Shaping a nanobody against a bacterial cytotoxin

The target is a bacterial cytotoxin, or possibly one domain of it. Its site combines strands from near the start and from later in the chain with neighbouring helices, mixing hydrophobic and charged side chains.

Target sequence: MNFLETPRFKRAYKSLPEEAKERVKTSLRMLAVNPKHPSLHVKKIKGARDIWEARAGLDYRVTFQIVRDYFILRNVGHHDPTLRNP

Starting nanobody: EVQLVESGGGLVQPGGSLRLSCAASGFSLNESAGGWFRQAPGQEREFVAWIMSVLGLTFYSDSAKGRFTISRDNAKNTVYLQMNSLKPEDTGVYFCAKFQVGSPLVKRFGSWGQGTQVTVSS

Predicted starting complex, target first:
């Protein structure tokens, strides 16, 4: 499974504090190896068609779609703003 | 114009090494995710290695892990695949690909090069 970055994800990622960027990288490495890893808390976002969330540290979330062999990264940021616009 | 040119393939004995290069023009690699795929005769193209555009994380197929290293040199706008401990099953045409930013097409990998032949035989 490989990651594709959308333009929105790229912009959101670039605006993160450096500590948050490193937590996102760590979470994506884990997601690639074991999507069921408990620290990720991967789950579908209710009310959104085929959009998933994963935890990137306590305060941050990454949203993505799964298409064939790819995770399409959609958004990243603090919990509420990210899940409001996944 | 967007172009990808692969080089560095050749004939090598088992256990040997090769370094593939993918020179890109017409775009910056830090704007696009990209990677290496390979195709043996009669087989489908298979994923080998990947590097993300912004995060710079790298990923490998199970067969490549521990033996191959993808990297890039943004100053030269070039992506590399260092292949060590080569095995006969690594034989095939190696293609560099990049994905277009904002493309919905996971099915399309954007641009492909012409490929470079790697042959590993005793």
């Amino acid at each position: 499974m490989n990651f594709l970055e959308t333009p929105r994800f790229k912009r959101a990622y670039k605006s993160l504090p450096e500590e948050a960027k490193e937590r996102v990288k760590t979470s994506l490495r884990m997601l690639a190896v074991n999507p069921k890893h408990p620290s990720l808390h991967v789950k579908k976002i209710k009310g959104a068609r085929d959009i998933w969330e994963a935890r990137a540290g306590l305060d941050y979330r990454v949203t993505f779609q799964i298409v064939r062999d790819y995770f399409i990264l959609r958004n990243v940021g603090h919990h509420d703003p990210t899940l409001r616009n996944p | 114009e967007v172009q990808l040119v692969e080089s560095g393939g050749g004939l090598v004995q088992p256990g040997g090494s090769l370094r593939l290069s993918c020179a890109a023009s017409g775009f910056s690699l830090n704007e696009s995710a990209g990677g290496w795929f390979r195709q043996a005769p009669g087989q489908e193209r298979e994923f080998v290695a990947w590097i993300m555009s912004v995060l710079g994380l790298t990923f490998y197929s199970d067969s490549a892990k521990g033996r191959f290293t993808i990297s890039r040199d943004n100053a030269k706008n070039t992506v590399y695949l260092q292949m060590n401990s080569l095995k006969p099953e690594d034989t095939g045409v190696y293609f560099c690909a990049k994905f277009q930013v904002g493309s919905p097409l996971v099915k399309r990998f954007g641009s492909w090069g012409q490929g470079t032949q790697v042959t590993v035989s005793s």

All structures and binding effects here come from computation, not measurement. Residues are numbered sequentially along each chain, not by an antibody scheme. Each round is compared with the reference, the best design so far, which at first is the starting nanobody.

In the binder's CDR2 loop, Leu57 rests against the target's Lys25 and Arg29. What is the expected binding outcome of L57S?

Prediction: Probably much diminished binding. The variant cannot be placed reliably on the target, so its contacts are unknown. Lysine and arginine have long hydrocarbon stems beneath their charges, and leucine likely covers these in a way that small, polar serine cannot.

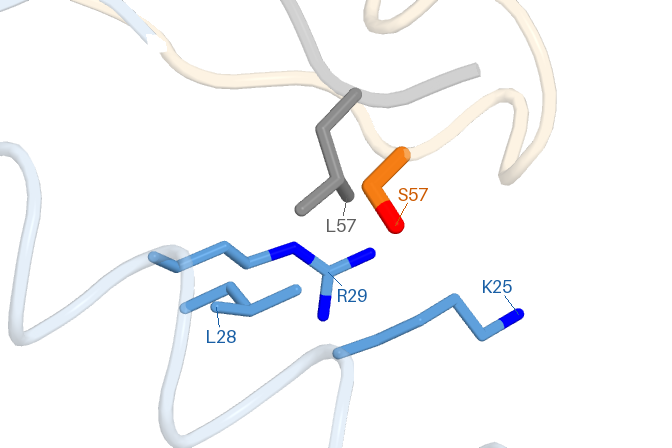
L57S with target Lys25, Leu28 and Arg29, showing the old side chain in gray, the new one in orange and target residues in blue. Throughout, dashed lines are the polar contacts of just the one model drawn; the text counts only contacts that most of the models share.

The binder's Trp50 lies against target Asn2 and Leu4 and hydrogen bonds to the backbone of target Phe3. Is a variant pairing W50Y with L57V, at the leucine beside target Lys25 and Arg29, worth pursuing?

Prediction: No, it is expected to bind worse, and its bound arrangement is uncertain. Both substitutions keep the general chemistry but shrink the side chain. Either could leave a gap, and this round cannot separate them.

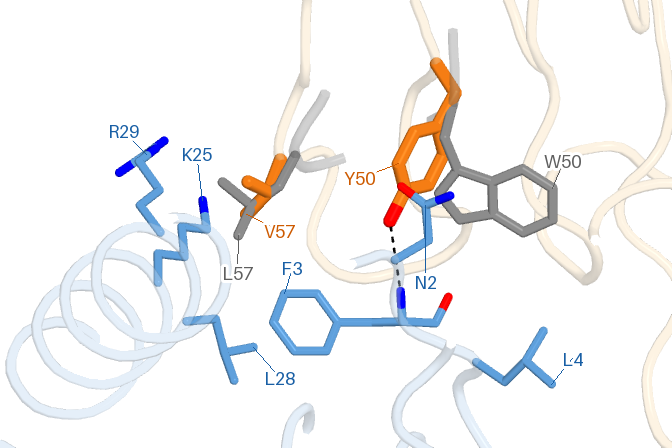
W50Y and L57V with target Asn2, Phe3, Leu4, Lys25 and Arg29.

Also in CDR2, Met52 touches the target's Phe3 and Glu5. Does M52R reduce the binder's affinity?

Prediction: Yes, computed affinity falls sharply, and no dependable complex emerges. A salt bridge to Glu5 may look tempting, but methionine also meets an aromatic ring. Burying a charge beside that ring probably costs more than any pairing returns.

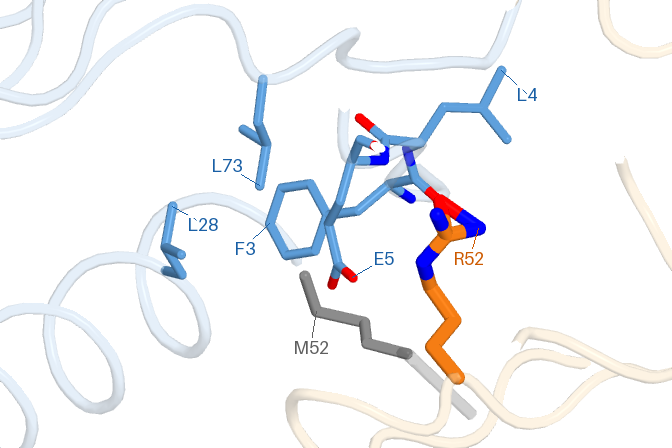
M52R among target Phe3, Glu5, Leu28 and Leu73.

Return to binder Leu57, lying along target Lys25 and Arg29. Gain, loss or no change from L57Q?

Prediction: A large loss in modelled binding, with no trustworthy pose to inspect. Glutamine has the length that serine lacks and still fares badly, which suggests that this position needs hydrophobic bulk as well as reach.

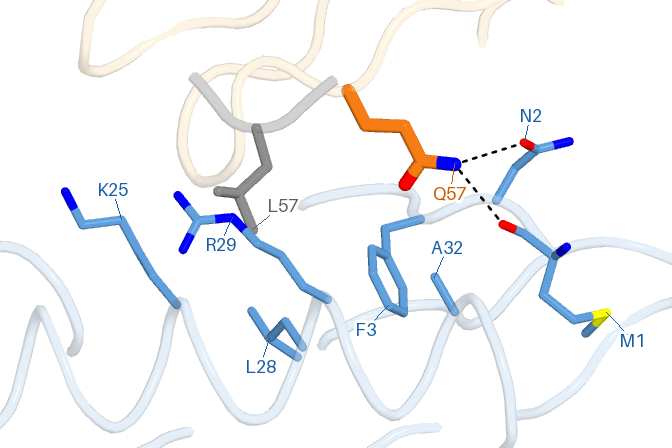
L57Q near target Phe3, Lys25, Leu28, Arg29 and Ala32.

Binder Trp50 meets the target strand from Asn2 to Leu4, while binder Leu57 meets target Lys25 and Arg29. What should we expect from W50L together with L57V?

Prediction: Probably far weaker binding, and the new contacts cannot be read with confidence. This pair loses more than W50Y with L57V did. Because the valine is common to both, tyrosine appears a better stand-in for tryptophan than leucine, perhaps because it keeps a flat aromatic face.

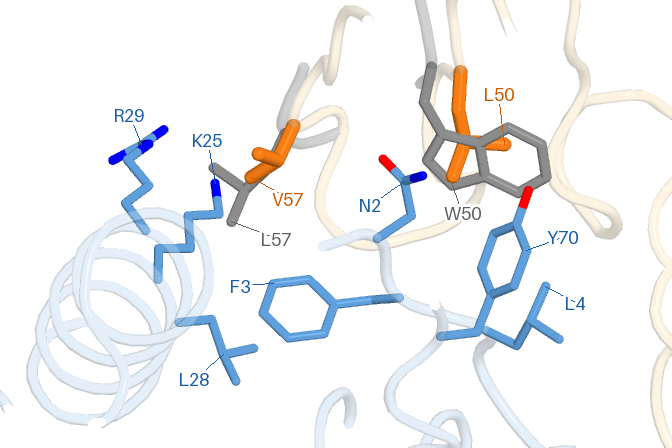
W50L and L57V with target Asn2, Phe3, Leu4, Lys25, Arg29 and Tyr70.

The side chain of binder Ser53 hydrogen bonds to target Glu5 and Lys10, and its backbone also bonds to Glu5. Is S53A worth pursuing alongside L57G, which removes the side chain facing target Lys25 and Arg29?

Prediction: No, the pair is predicted to bind far worse and has no settled placement. Earlier rounds suggest that losing Leu57 could be enough to explain this, so we learn little about the alanine itself.

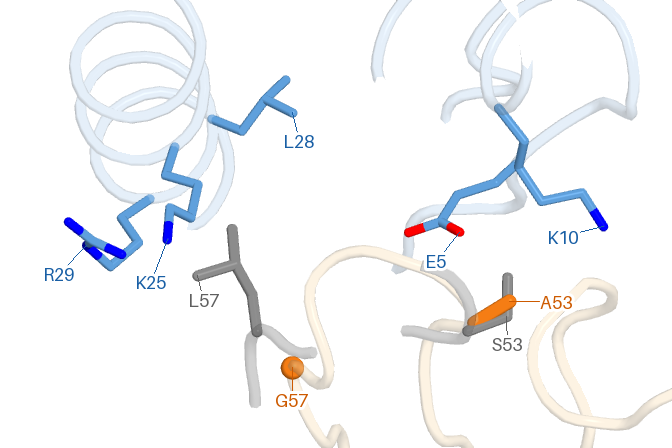
S53A and L57G with target Glu5, Lys10, Lys25 and Arg29.

Now take binder Ser53 alone, with its bonds to target Glu5 and Lys10. Does S53G reduce affinity?

Prediction: Yes, predicted affinity drops steeply, leaving the bound geometry in doubt. The missing hydroxyl is one candidate cause. But glycine also lacks a beta carbon and makes the backbone more flexible, which may unsettle the stretch of CDR2 that holds Glu5.

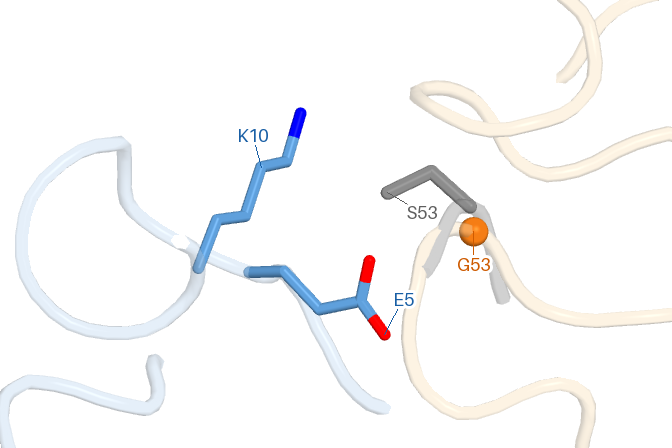
S53G beside target Glu5 and Lys10.

In CDR1, binder Ser32 only grazes the target's Lys10. Gain, loss or no change from S32F?

Prediction: Essentially no change in computed binding, so the starting nanobody remains the reference. The phenylalanine finds no lasting contact with the target. A large hydrophobic ring presumably adds little when it has no partner surface.

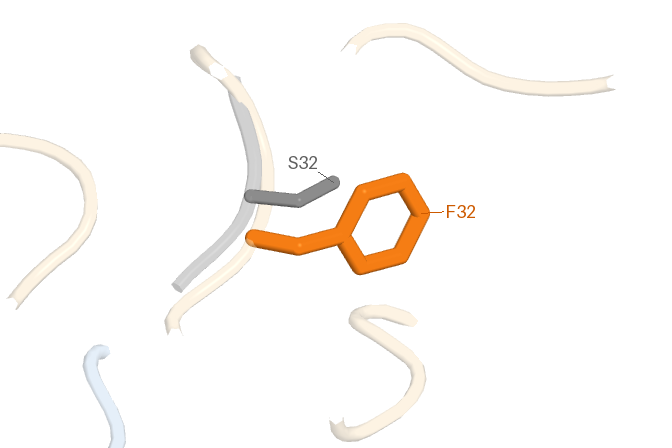
S32F, with no target residue near enough to draw.

Binder Gly34, in CDR1, has no stable target contact, while Val106 in CDR3 sits against target Val67, Tyr70 and Ile72. What is the expected outcome of G34M with V106P?

Prediction: Probably much improved binding, and this variant becomes the reference. Neither new residue touches the target consistently, so their own contacts do not explain the gain. Elsewhere, binder Trp50 gains packing with target Phe3 and binder Val101 with target Ile72, while binder Phe99 leaves target Leu4. Methionine may fill space within the nanobody, and proline may reshape CDR3, but neither can be credited alone.

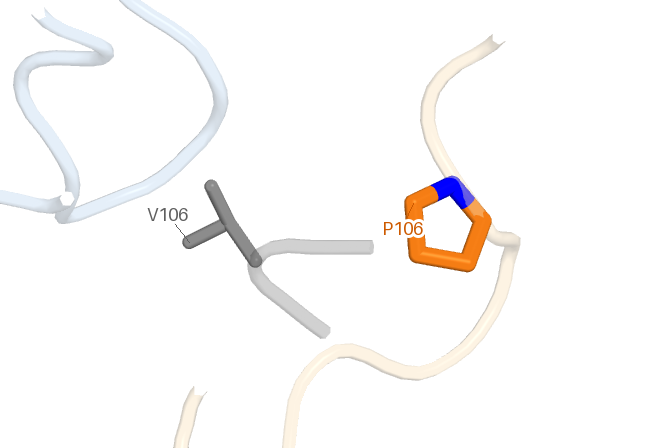
V106P, with the old binder laid onto the new pose and no target residue near enough to draw.

The binder's Phe59, in CDR2, nestles against target Phe3 and Ala32. Is the F59D variant worth pursuing for binding?

Prediction: No, it is modelled to bind far worse, with no convincing placement on the target. Aspartate removes the ring and brings a charge to a nonpolar patch, where it would likely shed water without gaining a partner.

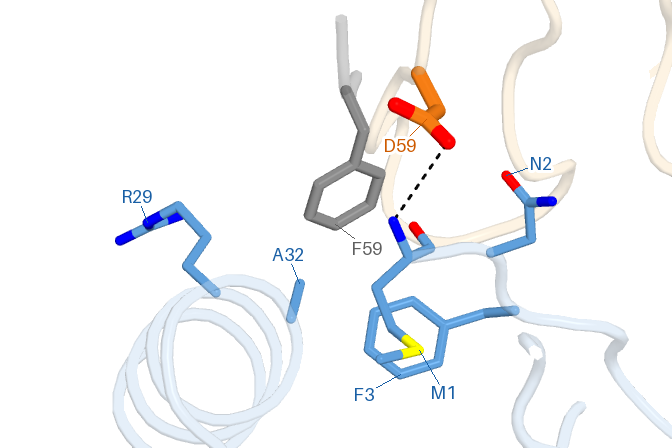
F59D near target Asn2, Phe3, Arg29 and Ala32.

In the current reference, binder Ser53 bonds to target Glu5 through both backbone and side chain. Does S53A on its own reduce affinity?

Prediction: No, computed affinity rises, and the substitution joins the reference. Ala53 keeps the backbone bond to Glu5, so the hydroxyl appears dispensable here. Alanine may restrain the loop better than glycine while avoiding the cost of burying a polar group, although glycine was tried in an earlier background.

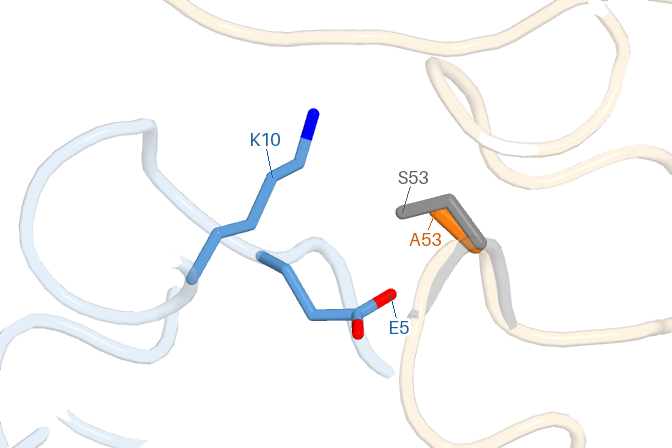
S53A beside target Glu5 and Lys10.

In CDR3, binder Phe99 touches target Tyr70, and binder Phe109 now spreads over target Leu4, Val67, Arg68, Tyr70 and Ile72. Gain, loss or no change from F99V with F109L?

Prediction: A loss in expected binding. Val99 touches target Leu4 in place of Tyr70, Leu109 keeps no persistent contact, and binder Trp50 loses its packing with target Phe3. The smaller side chains probably cannot cover this face as the rings do, though the share of each is unknown.

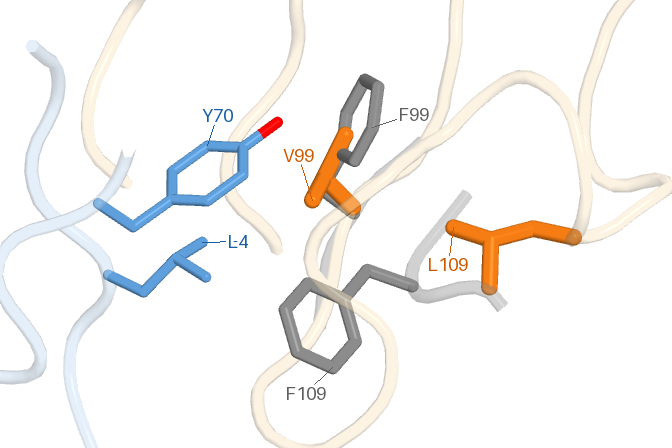
F99V and F109L with target Leu4 and Tyr70, the old binder laid onto the new pose.

Binder Trp50 now contacts target Asn2, Phe3, Leu4 and Tyr70, and still bonds to the Phe3 backbone. What binding outcome do you expect from W50S?

Prediction: Probably greatly diminished binding. Ser50 offers only a hydrogen bond to Asn2. Binder Val101 also parts from target Ile72, and binder Phe109 from target Val67 and Arg68, suggesting that the tryptophan supports CDR3 packing as well as its own.

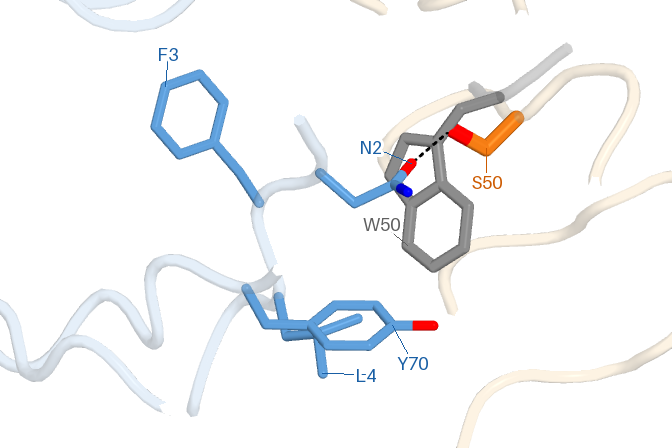
W50S with target Asn2, Phe3, Leu4 and Tyr70.

Suppose the same tryptophan, set against that target strand and Tyr70, gives way to a hydrophobic residue. Is W50L alone worth pursuing?

Prediction: No, its computed binding is far worse. Leu50 reaches only target Asn2, while binder Leu55 loses target Lys25 and binder Phe109 again loses target Val67 and Arg68. Hydrophobicity alone seems insufficient: tryptophan supplies both a broad ring and an NH able to bond to the target backbone.

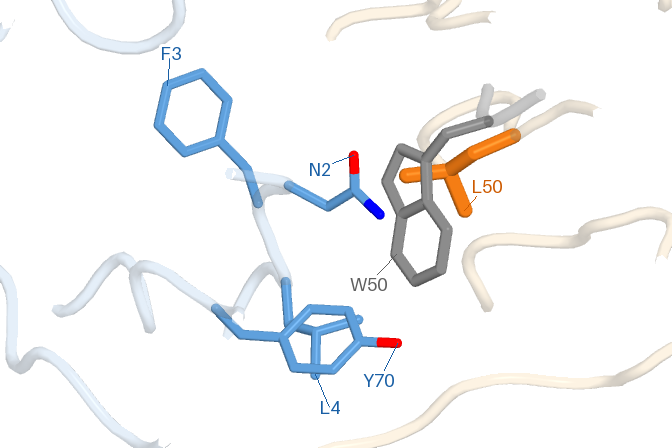
W50L with target Asn2, Phe3, Leu4 and Tyr70.

Consider again binder Phe59, against target Phe3 and Ala32. Does F59V reduce the binder's affinity?

Prediction: Yes, modelled affinity decreases greatly, and the complex is too uncertain to assign contacts. Since uncharged valine fares badly as aspartate did, the likely common problem is the missing ring, which spans the space between the target's strand and helix.

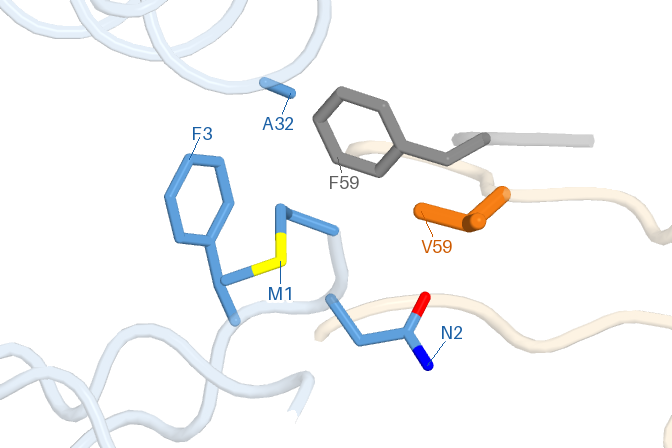
F59V near target Met1, Asn2, Phe3 and Ala32.

Binder Leu55, in CDR2, sits among target Phe9, Tyr13 and Lys25, with its backbone bonded to target Glu5. Gain, loss or no change from L55V?

Prediction: A gain in predicted binding, making this the reference. Val55 keeps those interactions and adds target Leu28, which binder Met52 now reaches too. A shorter side chain may let the loop settle closer to the helices.

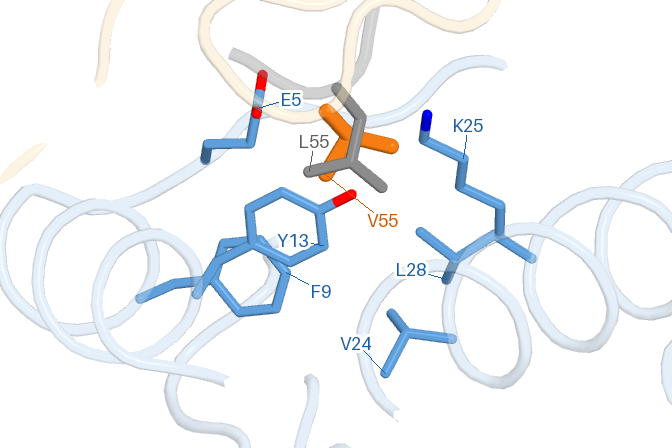
L55V among target Glu5, Phe9, Tyr13, Lys25 and Leu28.

The best design overall carries G34M, S53A, L55V and V106P. It is predicted to bind far better than the start, and its interface is modelled with confidence.

Final nanobody: EVQLVESGGGLVQPGGSLRLSCAASGFSLNESAMGWFRQAPGQEREFVAWIMAVVGLTFYSDSAKGRFTISRDNAKNTVYLQMNSLKPEDTGVYFCAKFQVGSPLPKRFGSWGQGTQVTVSS

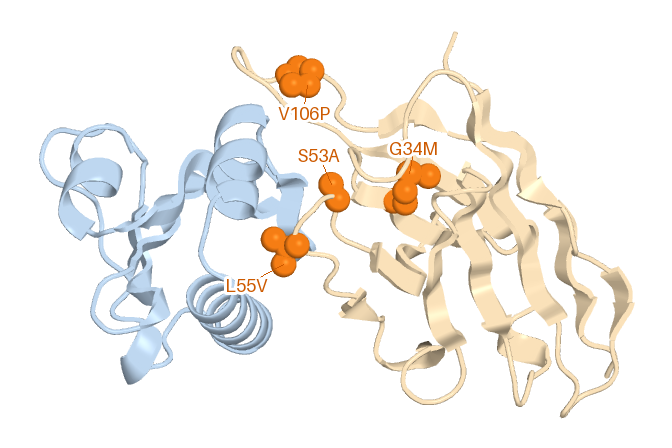
The whole final complex, with the target pale blue, the binder pale orange and the side chains that differ from the start as orange spheres.

What, then, does this target want from a binder? The predictions favor a largely hydrophobic CDR2: Trp50 along the target's first strand, Met52 and aromatic Phe59 against target Phe3, and Leu57 across target Lys25 and Arg29. Compact Ala53, Val54 and Val55 complete the loop, meeting the charge of target Glu5 with backbone hydrogen bonds.

In CDR3, they favor keeping the aromatic pair Phe99 and Phe109 over target Leu4 and Tyr70. Binder Met34 and Pro106 are favored together, apparently through an indirect effect on shape.

The substitutions to avoid, by these predictions, are smaller residues at binder positions 50 and 59, arginine at 52, glycine at 53 and polar residues at 57. Added bulk at 32, where it finds no target surface, brings no expected benefit.